# Side-chain preferences of a nanobody designed against a MarR-type protein

The target is an HTH marR-type domain-containing protein from Microbacterium.

Target sequence: MPEPDRPEGGLGDAVRGLQDAMHGATIAIARAMGLNATDASALEHISYAQGQIGPTELGARLGISASSATEVVQRLVDSGHLERHRDERDRRRYVLVPTGAATDEVRTHLIPLRQRLDELEASFTASERTAIARYLCGAADVFRDATRNAPER

Starting nanobody, numbered sequentially rather than by an antibody scheme: QVQLQESGGGSVQAGGSLKLSCAASGRTSSIFSMGWFRQAPGQDREFVATINWEGITNYADSVKGRFTISRDNAKNTGYLQMNSLKPEDTAVYYCAAVENPLGLPFLFIVYWGQGTQVTVSS

Modelled complex:
């Protein structure tokens, strides 16, 4: 009989379970904010580009046409999730900034989660936190190496 | 939960230099990126520069080669070195910081400073 405090299937099963839960939370929050899957994916890519992304590149990242990407951005502006800023002399560029209202809504979802995770972390000893961090960082390195085929020099 | 305080603004003659600072305080460990925006009278807010946690930078075309963004992660402070200033650089400069508190996709929080005036005389 396995020990009561050891997860069955090893630590990899626990990581998979965490990944599934984080994905589910992301989807649930997107729905609560009135975002469909395409809108949420667009916001993710816009965030990675720090708001500096044009419709051709956004479309390529989303797997849609540049004109469809423009419509997605316009929908996000019209629904109050983004503000679009541009140079008056170059109308081909976007500078996309989340609205204050959208930022406040993100906070309402993330702050309680952060608080509960802080409480969970505090329930472990310093030695236990060190061991957990060593596993998670090591696992992340394994995945990075798989995508690169060689360690970074 | 993050507060931003800009400093370093002021008046300078064309061709001069200024260095802006943006000190972040509060829960700063999850700041993903810092950046600068500016707004001149009668114009929309304009992107100037950003820097992420890895040191990767991005600049508006109008400032490339003249402005340099940097950050000191130990001090939680971002900087904008502005050289070869022109009268068209006159604006209120705003610091922004982007937090990703849980690493979840698309769920970023943006904080803004109060702004610091930069005036470039011809």
């Amino acid at each position: 009989m396995p020990e009561p405090d050891r997860p069955e299937g090893g630590l990899g099963d626990a990581v998979r379970g965490l990944q599934d839960a984080m994905h589910g939370a992301t989807i649930a929050i997107a729905r609560a904010m009135g975002l469909n899957a395409t809108d949420a994916s667009a916001l993710e890519h816009i965030s990675y580009a720090q708001g500096q992304i044009g419709p051709t590149e956004l479309g390529a990242r989303l797997g849609i046409s540049a004109s469809s990407a423009t419509e997605v951005v316009q929908r996000l502006v019209d629904s109050g999730h983004l503000e679009r800023h541009r140079d008056e002399r170059d109308r081909r560029r976007y500078v996309l900034v989340p609205t204050g209202a959208a930022t406040d809504e993100v906070r309402t979802h993330l702050i309680p989660l952060r608080q509960r995770l802080d409480e969970l972390e505090a329930s472990f000893t310093a030695s236990e936190r060190t061991a957990i961090a060593r596993y998670l960082c090591g696992a992340a390195d394994v995945f990075r190496d798989a995508t690169r085929n060689a360690p970074e020099r | 939960q993050v507060q931003l305080q800009e400093s370093g603004g002021g008046s300078v003659q064309a061709g001069g230099s200024l260095k802006l600072s943006c000190a972040a305080s509060g829960r700063t460990s999850s700041i993903f990126s810092m950046g600068w925006f500016r707004q001149a009278p009668g114009q929309d807010r304009e992107f100037v520069a950003t820097i992420n946690w890895e040191g990767i930078t991005n600049y508006a075309d109008s400032v490339k080669g003249r402005f340099t963004i940097s950050r000191d992660n130990a001090k939680n402070t971002g900087y904008l070195q502005m050289n070869s200033l022109k009268p068209e650089d006159t604006a209120v400069y705003y610091c922004a910081a982007v937090e990703n508190p849980l690493g979840l996709p698309f769920l970023f929080i943006v904080y803004w400073g109060q702004g610091t005036q930069v005036t470039v005389s011809s």

All structures and binding effects described here are computed, not measured.

## CDR3 and its neighbouring loops

The first mutant changes serine 30 to glycine, phenylalanine 32 to tyrosine and isoleucine 109 to leucine, and is predicted to perform like the parent sequence. In CDR1, Gly30 gives up a glancing contact with target Arg114, while Tyr32 settles against target Tyr48. In CDR3, Leu109 exchanges target Thr103 for Leu110. These shifts may offset one another. The parent sequence, always the best design so far, changes only when a mutant surpasses it.

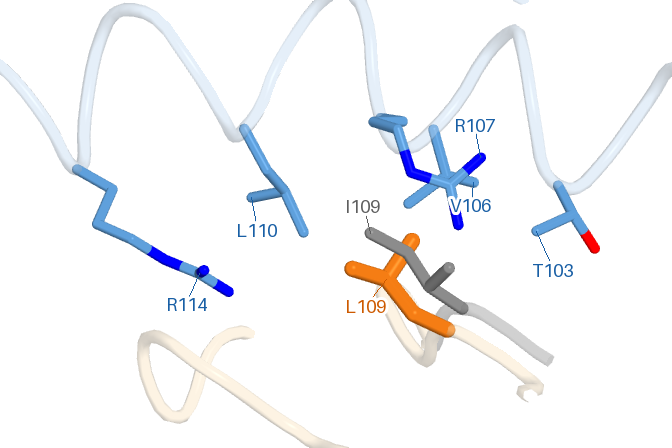
Isoleucine 109 to leucine near target Thr103, Val106, Arg107 and Leu110, with the old side chain gray, the new one orange and target residues blue. In every panel, a dashed line is a polar contact in that particular model; the text follows the consensus of the predictions, so the two can differ.

The form with asparagine 58 to glycine and glutamate 99 to serine is expected to grip the target less tightly. In the parent sequence, Asn58 of CDR2 only grazes target Gln52, whereas Glu99 of CDR3 forms a salt bridge with target Arg114. The mutant cannot be placed reliably on the target. Losing the charge pair or loosening the backbone with glycine could each contribute.

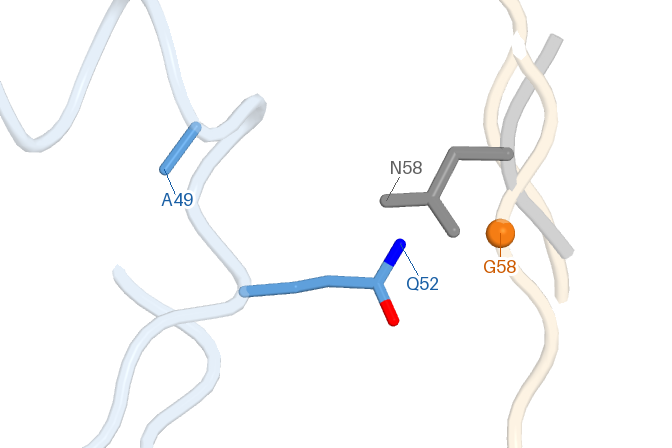
Asparagine 58 to glycine near target Ala49 and Gln52.

With phenylalanine 106 to histidine, the modelled complex seems more loosely bound. Phe106 of CDR3 nestles among target Thr26, Ala30, Leu35, Ala40, Leu43 and Glu44, a largely nonpolar pocket. Histidine yields no dependable binding geometry, plausibly because its smaller, polar ring suits this space less well.

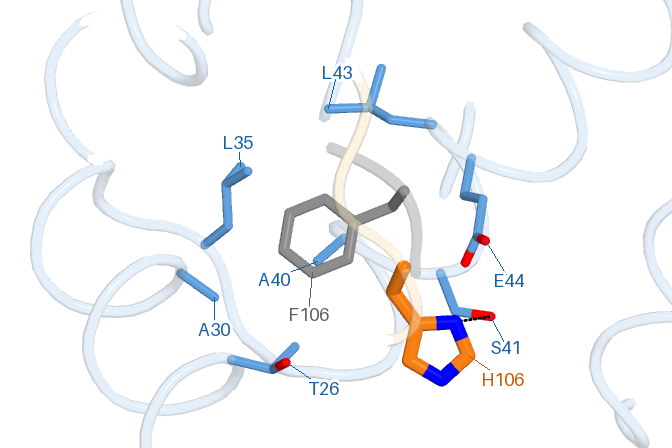
Phenylalanine 106 to histidine amid target Thr26, Ala30, Leu35, Ala40, Leu43 and Glu44.

The next mutant changes valine 110 to tyrosine, and predicted target binding is enhanced. The CDR3 valine touches only target Pro98. Tyrosine keeps that contact and adds a hydrogen bond to target Ser47 and a backbone hydrogen bond to target Arg107. Binder Phe108 also gains target Glu44 and Tyr48, although Pro105 and Ile109 of the binder shed some contact. The larger ring probably helps seat the loop, and Tyr110 joins the parent sequence.

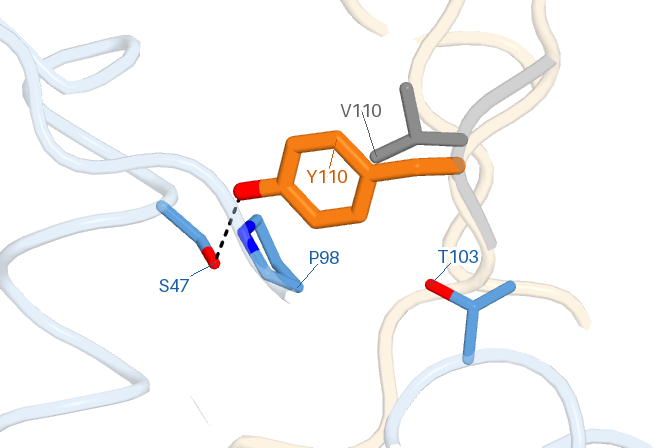
Valine 110 to tyrosine near target Ser47, Pro98 and Thr103.

Changing phenylalanine 108 to glutamine is predicted to give a far poorer binder than the parent sequence. This CDR3 ring lies against target Glu44, Ser47 and Tyr48, and without it the arrangement of the complex becomes uncertain. Although these neighbours carry polar groups, a flexible amide apparently cannot replace a broad, flat surface.

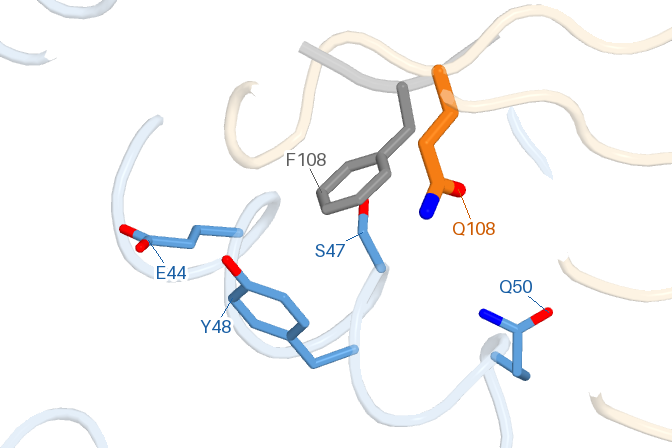
Phenylalanine 108 to glutamine near target Glu44, Ser47 and Tyr48.

## The target surface from Ser47 to Gln52

In the variant with asparagine 58 to tyrosine and valine 98 to leucine, computed recognition of the target improves. Neither original residue holds a steady contact. Tyr58 now rests on target Gln50 and Gln52, and Leu98 in CDR3 reaches target Ser47. Binder Asn52 and Phe106 gain backbone hydrogen bonds to target Gln50 and Glu44, respectively, while binder Tyr110 loses its bond to Ser47. Both longer side chains seem to close gaps, though their contributions cannot be separated. Both are carried forward.

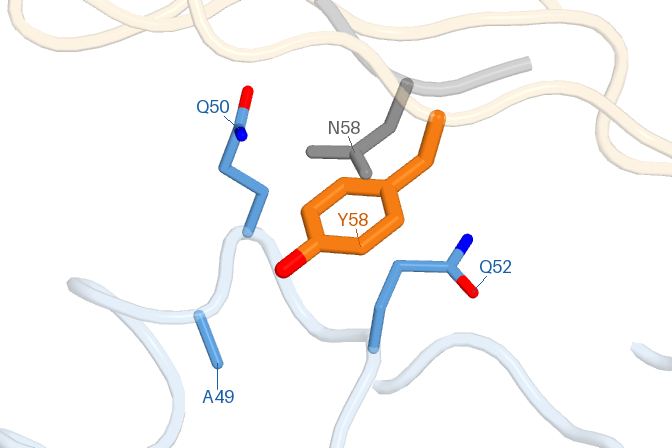
Asparagine 58 to tyrosine near target Gln50 and Gln52.

A mutant combining phenylalanine 32 to tyrosine with glycine 55 to aspartate is predicted to perform like the parent sequence. Tyr32 preserves the ring contact with target Tyr48 and adds a hydrogen bond to its backbone. Position 55 in CDR2 makes no lasting contact either way. Binder Phe106 loses its bond to target Glu44 and framework Phe37 leaves target Val95, perhaps cancelling the gain.

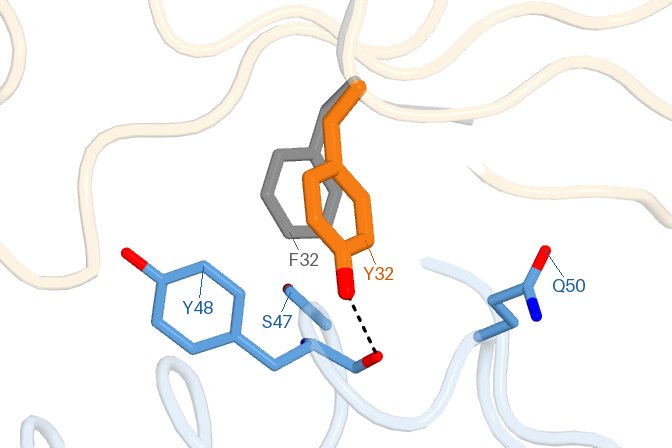
Phenylalanine 32 to tyrosine near target Ser47, Tyr48 and Gln50.

The form with glycine 55 to aspartate and isoleucine 56 to valine is expected to grip the target about as tightly. Asp55 again finds no partner, and the backbone hydrogen bond from CDR2 position 56 to target Gln50 fades to a slight touch. Binder Trp53 meets target Tyr48, while Phe37 again leaves target Val95. The contacts appear merely redistributed.

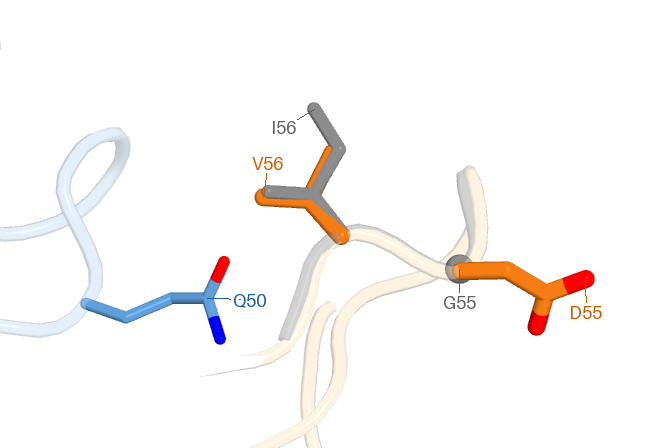
Isoleucine 56 to valine and glycine 55 to aspartate near target Gln50.

## CDR1 and the hydrophobic stretch of CDR3

With phenylalanine 32 to methionine and leucine 104 to alanine, the modelled complex seems much more loosely bound. In the parent sequence, Phe32 leans on target Tyr48 and Leu104 of CDR3 covers target Met22. The mutant has no credible placement. It removes an aromatic ring and shortens a hydrophobic side chain, and either could be responsible.

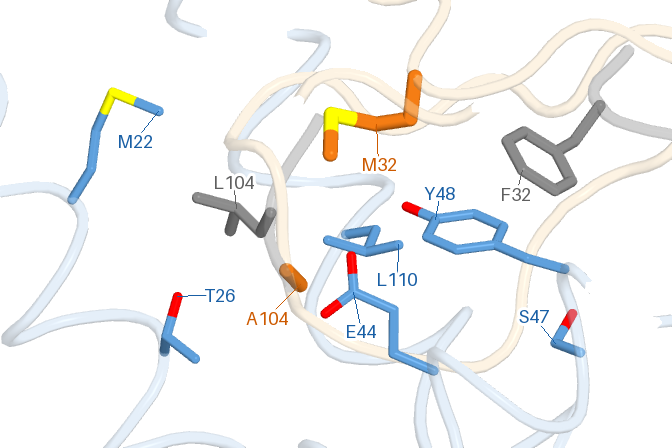
Leucine 104 to alanine and phenylalanine 32 to methionine, with target Met22, Thr26 and Tyr48.

Another mutant changes phenylalanine 32 to proline and leucine 104 to glycine, and predicted binding is greatly diminished. The groups facing target Tyr48 and Met22 are again removed, and the complex is again unresolved. Proline and glycine may also disturb loop shape. Because the positions change together in both mutants, neither is individually shown to be essential.

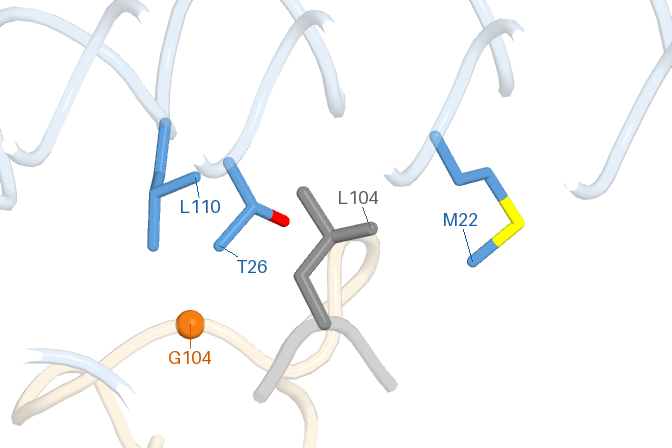
Leucine 104 to glycine near target Met22, Thr26 and Leu110.

Changing phenylalanine 32 to tyrosine and leucine 98 to isoleucine is predicted to give a poorer binder. Tyr32 bonds to the backbone of target Tyr48 as before, but Ile98 loses leucine's contact with target Ser47. Binder Phe106 and Tyr110 lose backbone hydrogen bonds, and binder Asp61 approaches the like charge of target Asp90. Since earlier Tyr32 mutants hold level, isoleucine, which branches closer to the backbone, is the likelier cause.

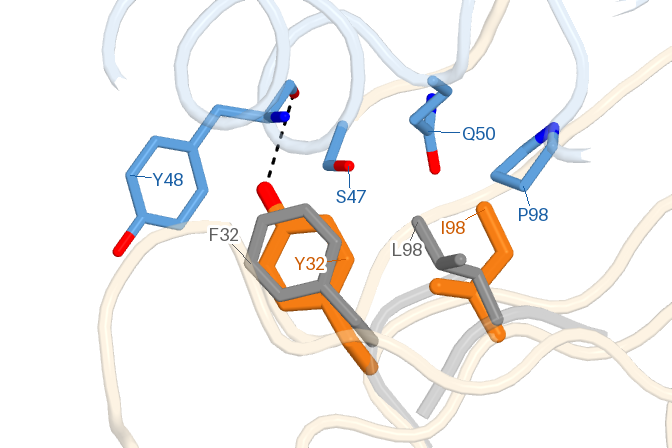
Phenylalanine 32 to tyrosine and leucine 98 to isoleucine, with target Ser47, Tyr48 and Pro98.

In the variant with threonine 50 to serine, isoleucine 109 to leucine and tyrosine 110 to glycine, computed recognition is far poorer. Ser50 in CDR2 keeps the hydrogen bond to target Gln50 but loses threonine's close fit, while Leu109 retains isoleucine's partners. Gly110 preserves a backbone bond to target Thr103 but uncovers target Val97 and Pro98. The missing ring is a plausible cause, given its earlier benefit, but is not isolated here.

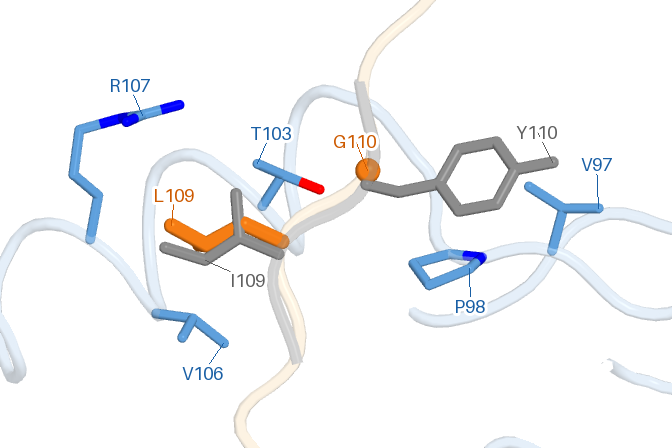
Isoleucine 109 to leucine and tyrosine 110 to glycine near target Val97, Pro98, Thr103, Val106 and Arg107.

A mutant combining serine 30 to glycine, phenylalanine 32 to tyrosine and isoleucine 56 to valine is predicted to outperform the parent sequence. Position 30 has no stable contact before or after, and Val56 keeps the backbone bond to target Gln50. Tyr32 adds its bond to target Tyr48, while binder Phe106 loses its bond to target Glu44. Much the same exchange occurs earlier without benefit, so contacts do not explain the gain. All three edits enter the parent sequence.

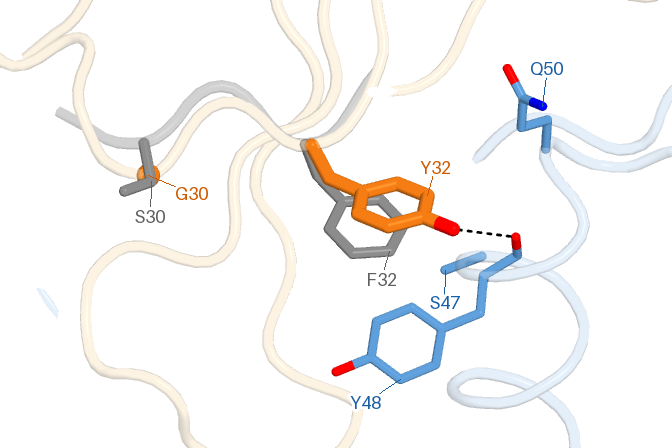
Phenylalanine 32 to tyrosine and serine 30 to glycine, with target Ser47, Tyr48 and Gln50.

The methionine 34 to isoleucine form is expected to grip the target about as tightly. Neither side chain at this CDR1 position engages the target, so a conservative hydrophobic exchange presumably matters little. Met34 stays.

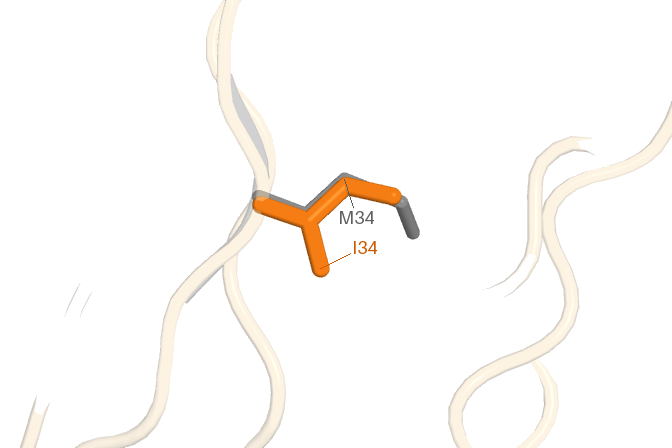
Methionine 34 to isoleucine, with no target residue close enough to be drawn.

## The centre and rim of the interface

With tyrosine 58 to asparagine, leucine 98 to lysine and phenylalanine 108 to tyrosine, the modelled complex seems much more loosely bound. The parent residues cover target Gln50 and Gln52, Ser47, and Ser47 and Tyr48, respectively, whereas the mutant cannot be positioned with confidence. Removing a ring while bringing a charge and a hydroxyl into this closely fitted region may be costly, but no single edit can be blamed.

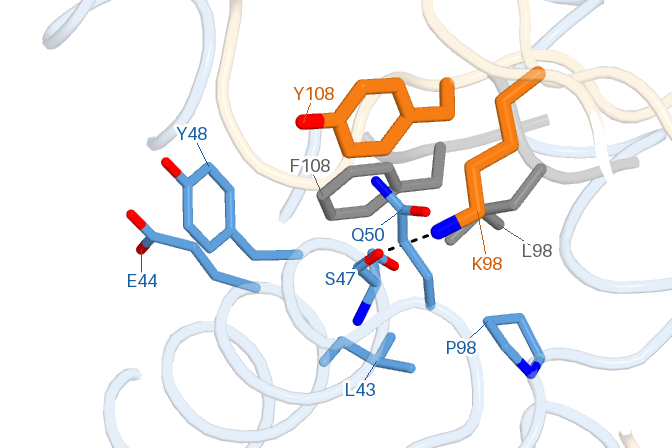
Phenylalanine 108 to tyrosine and leucine 98 to lysine near target Glu44, Ser47, Tyr48 and Gln50.

The following mutant changes tyrosine 58 to histidine, proline 101 to aspartate and proline 105 to leucine, and predicted binding is greatly diminished. In the parent sequence, Tyr58 meets target Gln50 and Gln52, Pro101 meets target Leu110, and Pro105 meets target Thr26 and Glu44. No trustworthy complex emerges. Replacing the prolines may relax CDR3, and aspartate puts charge beside a hydrophobic residue, though the smaller ring at 58 could also contribute.

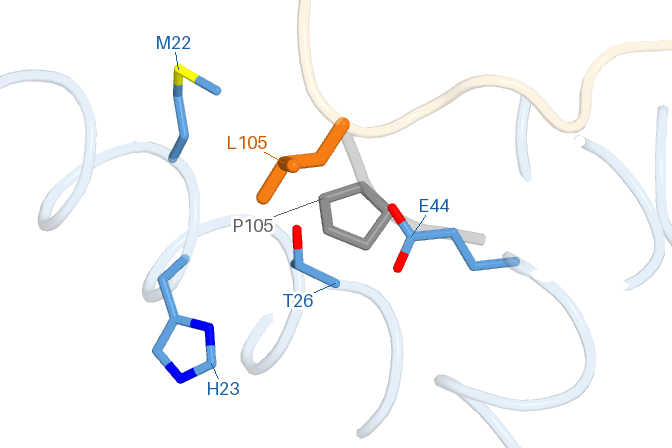
Proline 105 to leucine near target Met22, Thr26 and Glu44.

Changing phenylalanine 106 to leucine is predicted to give a far poorer binder. Leucine still touches target Thr26, Ala30, Ala40 and Leu43, but misses Leu35 and Glu44. Binder Tyr32, Ile51 and Asn52 also lose hydrogen bonds to target Tyr48 or Gln50, despite a new bond from binder Ser33 to Gln50. Together with the histidine mutant, this suggests that the pocket needs a ring both large and nonpolar.

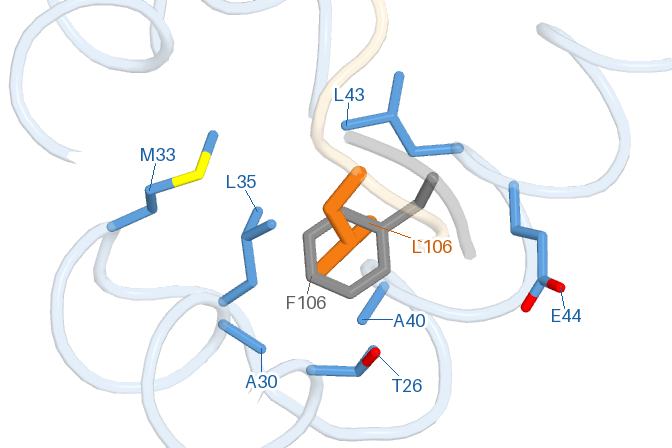
Phenylalanine 106 to leucine amid target Thr26, Ala30, Leu35, Ala40, Leu43 and Glu44.

In the arginine 27 to isoleucine variant, computed recognition is poorer. Arg27 of CDR1 forms a salt bridge with target Asp118 and lies against target Arg114, while isoleucine holds neither. The bridge and surface contact apparently outweigh any repulsion between the arginines, so Arg27 stays.

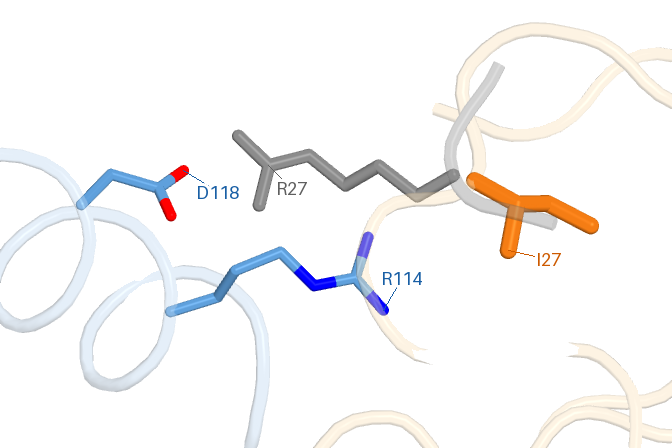
Arginine 27 to isoleucine near target Arg114 and Asp118.

## The interface as a whole

The best design differs from the start by Gly30, Tyr32, Val56, Tyr58, Leu98 and Tyr110. It is predicted to bind far better, through a confidently modelled interface.

Final sequence: QVQLQESGGGSVQAGGSLKLSCAASGRTSGIYSMGWFRQAPGQDREFVATINWEGVTYYADSVKGRFTISRDNAKNTGYLQMNSLKPEDTAVYYCAALENPLGLPFLFIYYWGQGTQVTVSS

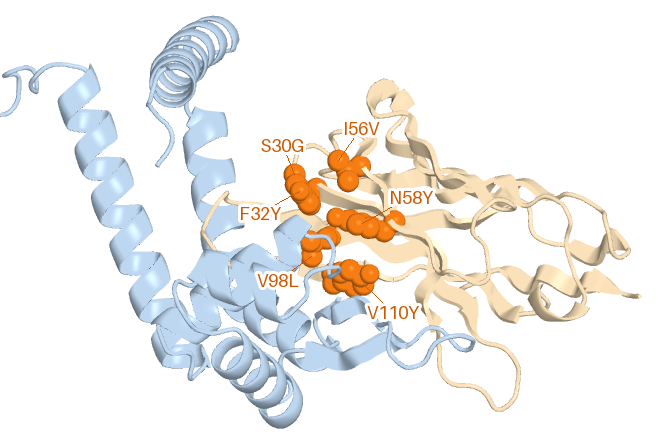
The final complex, with the target pale blue, the binder pale orange and side chains that differ from the start as orange spheres.

The predictions favor a hydrophobic CDR3 laid against the target's helices. Single edits support phenylalanine at 106 for the pocket around target Leu35 and Leu43, phenylalanine at 108 against target Ser47 and Tyr48, and tyrosine at 110 over target Val97 and Pro98. They also support arginine at 27 opposite target Asp118.

Evidence from combined edits is less direct. It favors leucine at 98 beside target Ser47, tyrosine at 58 against target Gln50 and Gln52, an aromatic ring at 32 against target Tyr48, leucine at 104 on target Met22, and the prolines at 101 and 105. Binder positions 34 and 55 tolerate the replacements tried. Overall, the predictions argue against shrinking the contacting rings, adding polarity or charge to the hydrophobic stretch of CDR3, or giving up the salt bridge to target Asp118.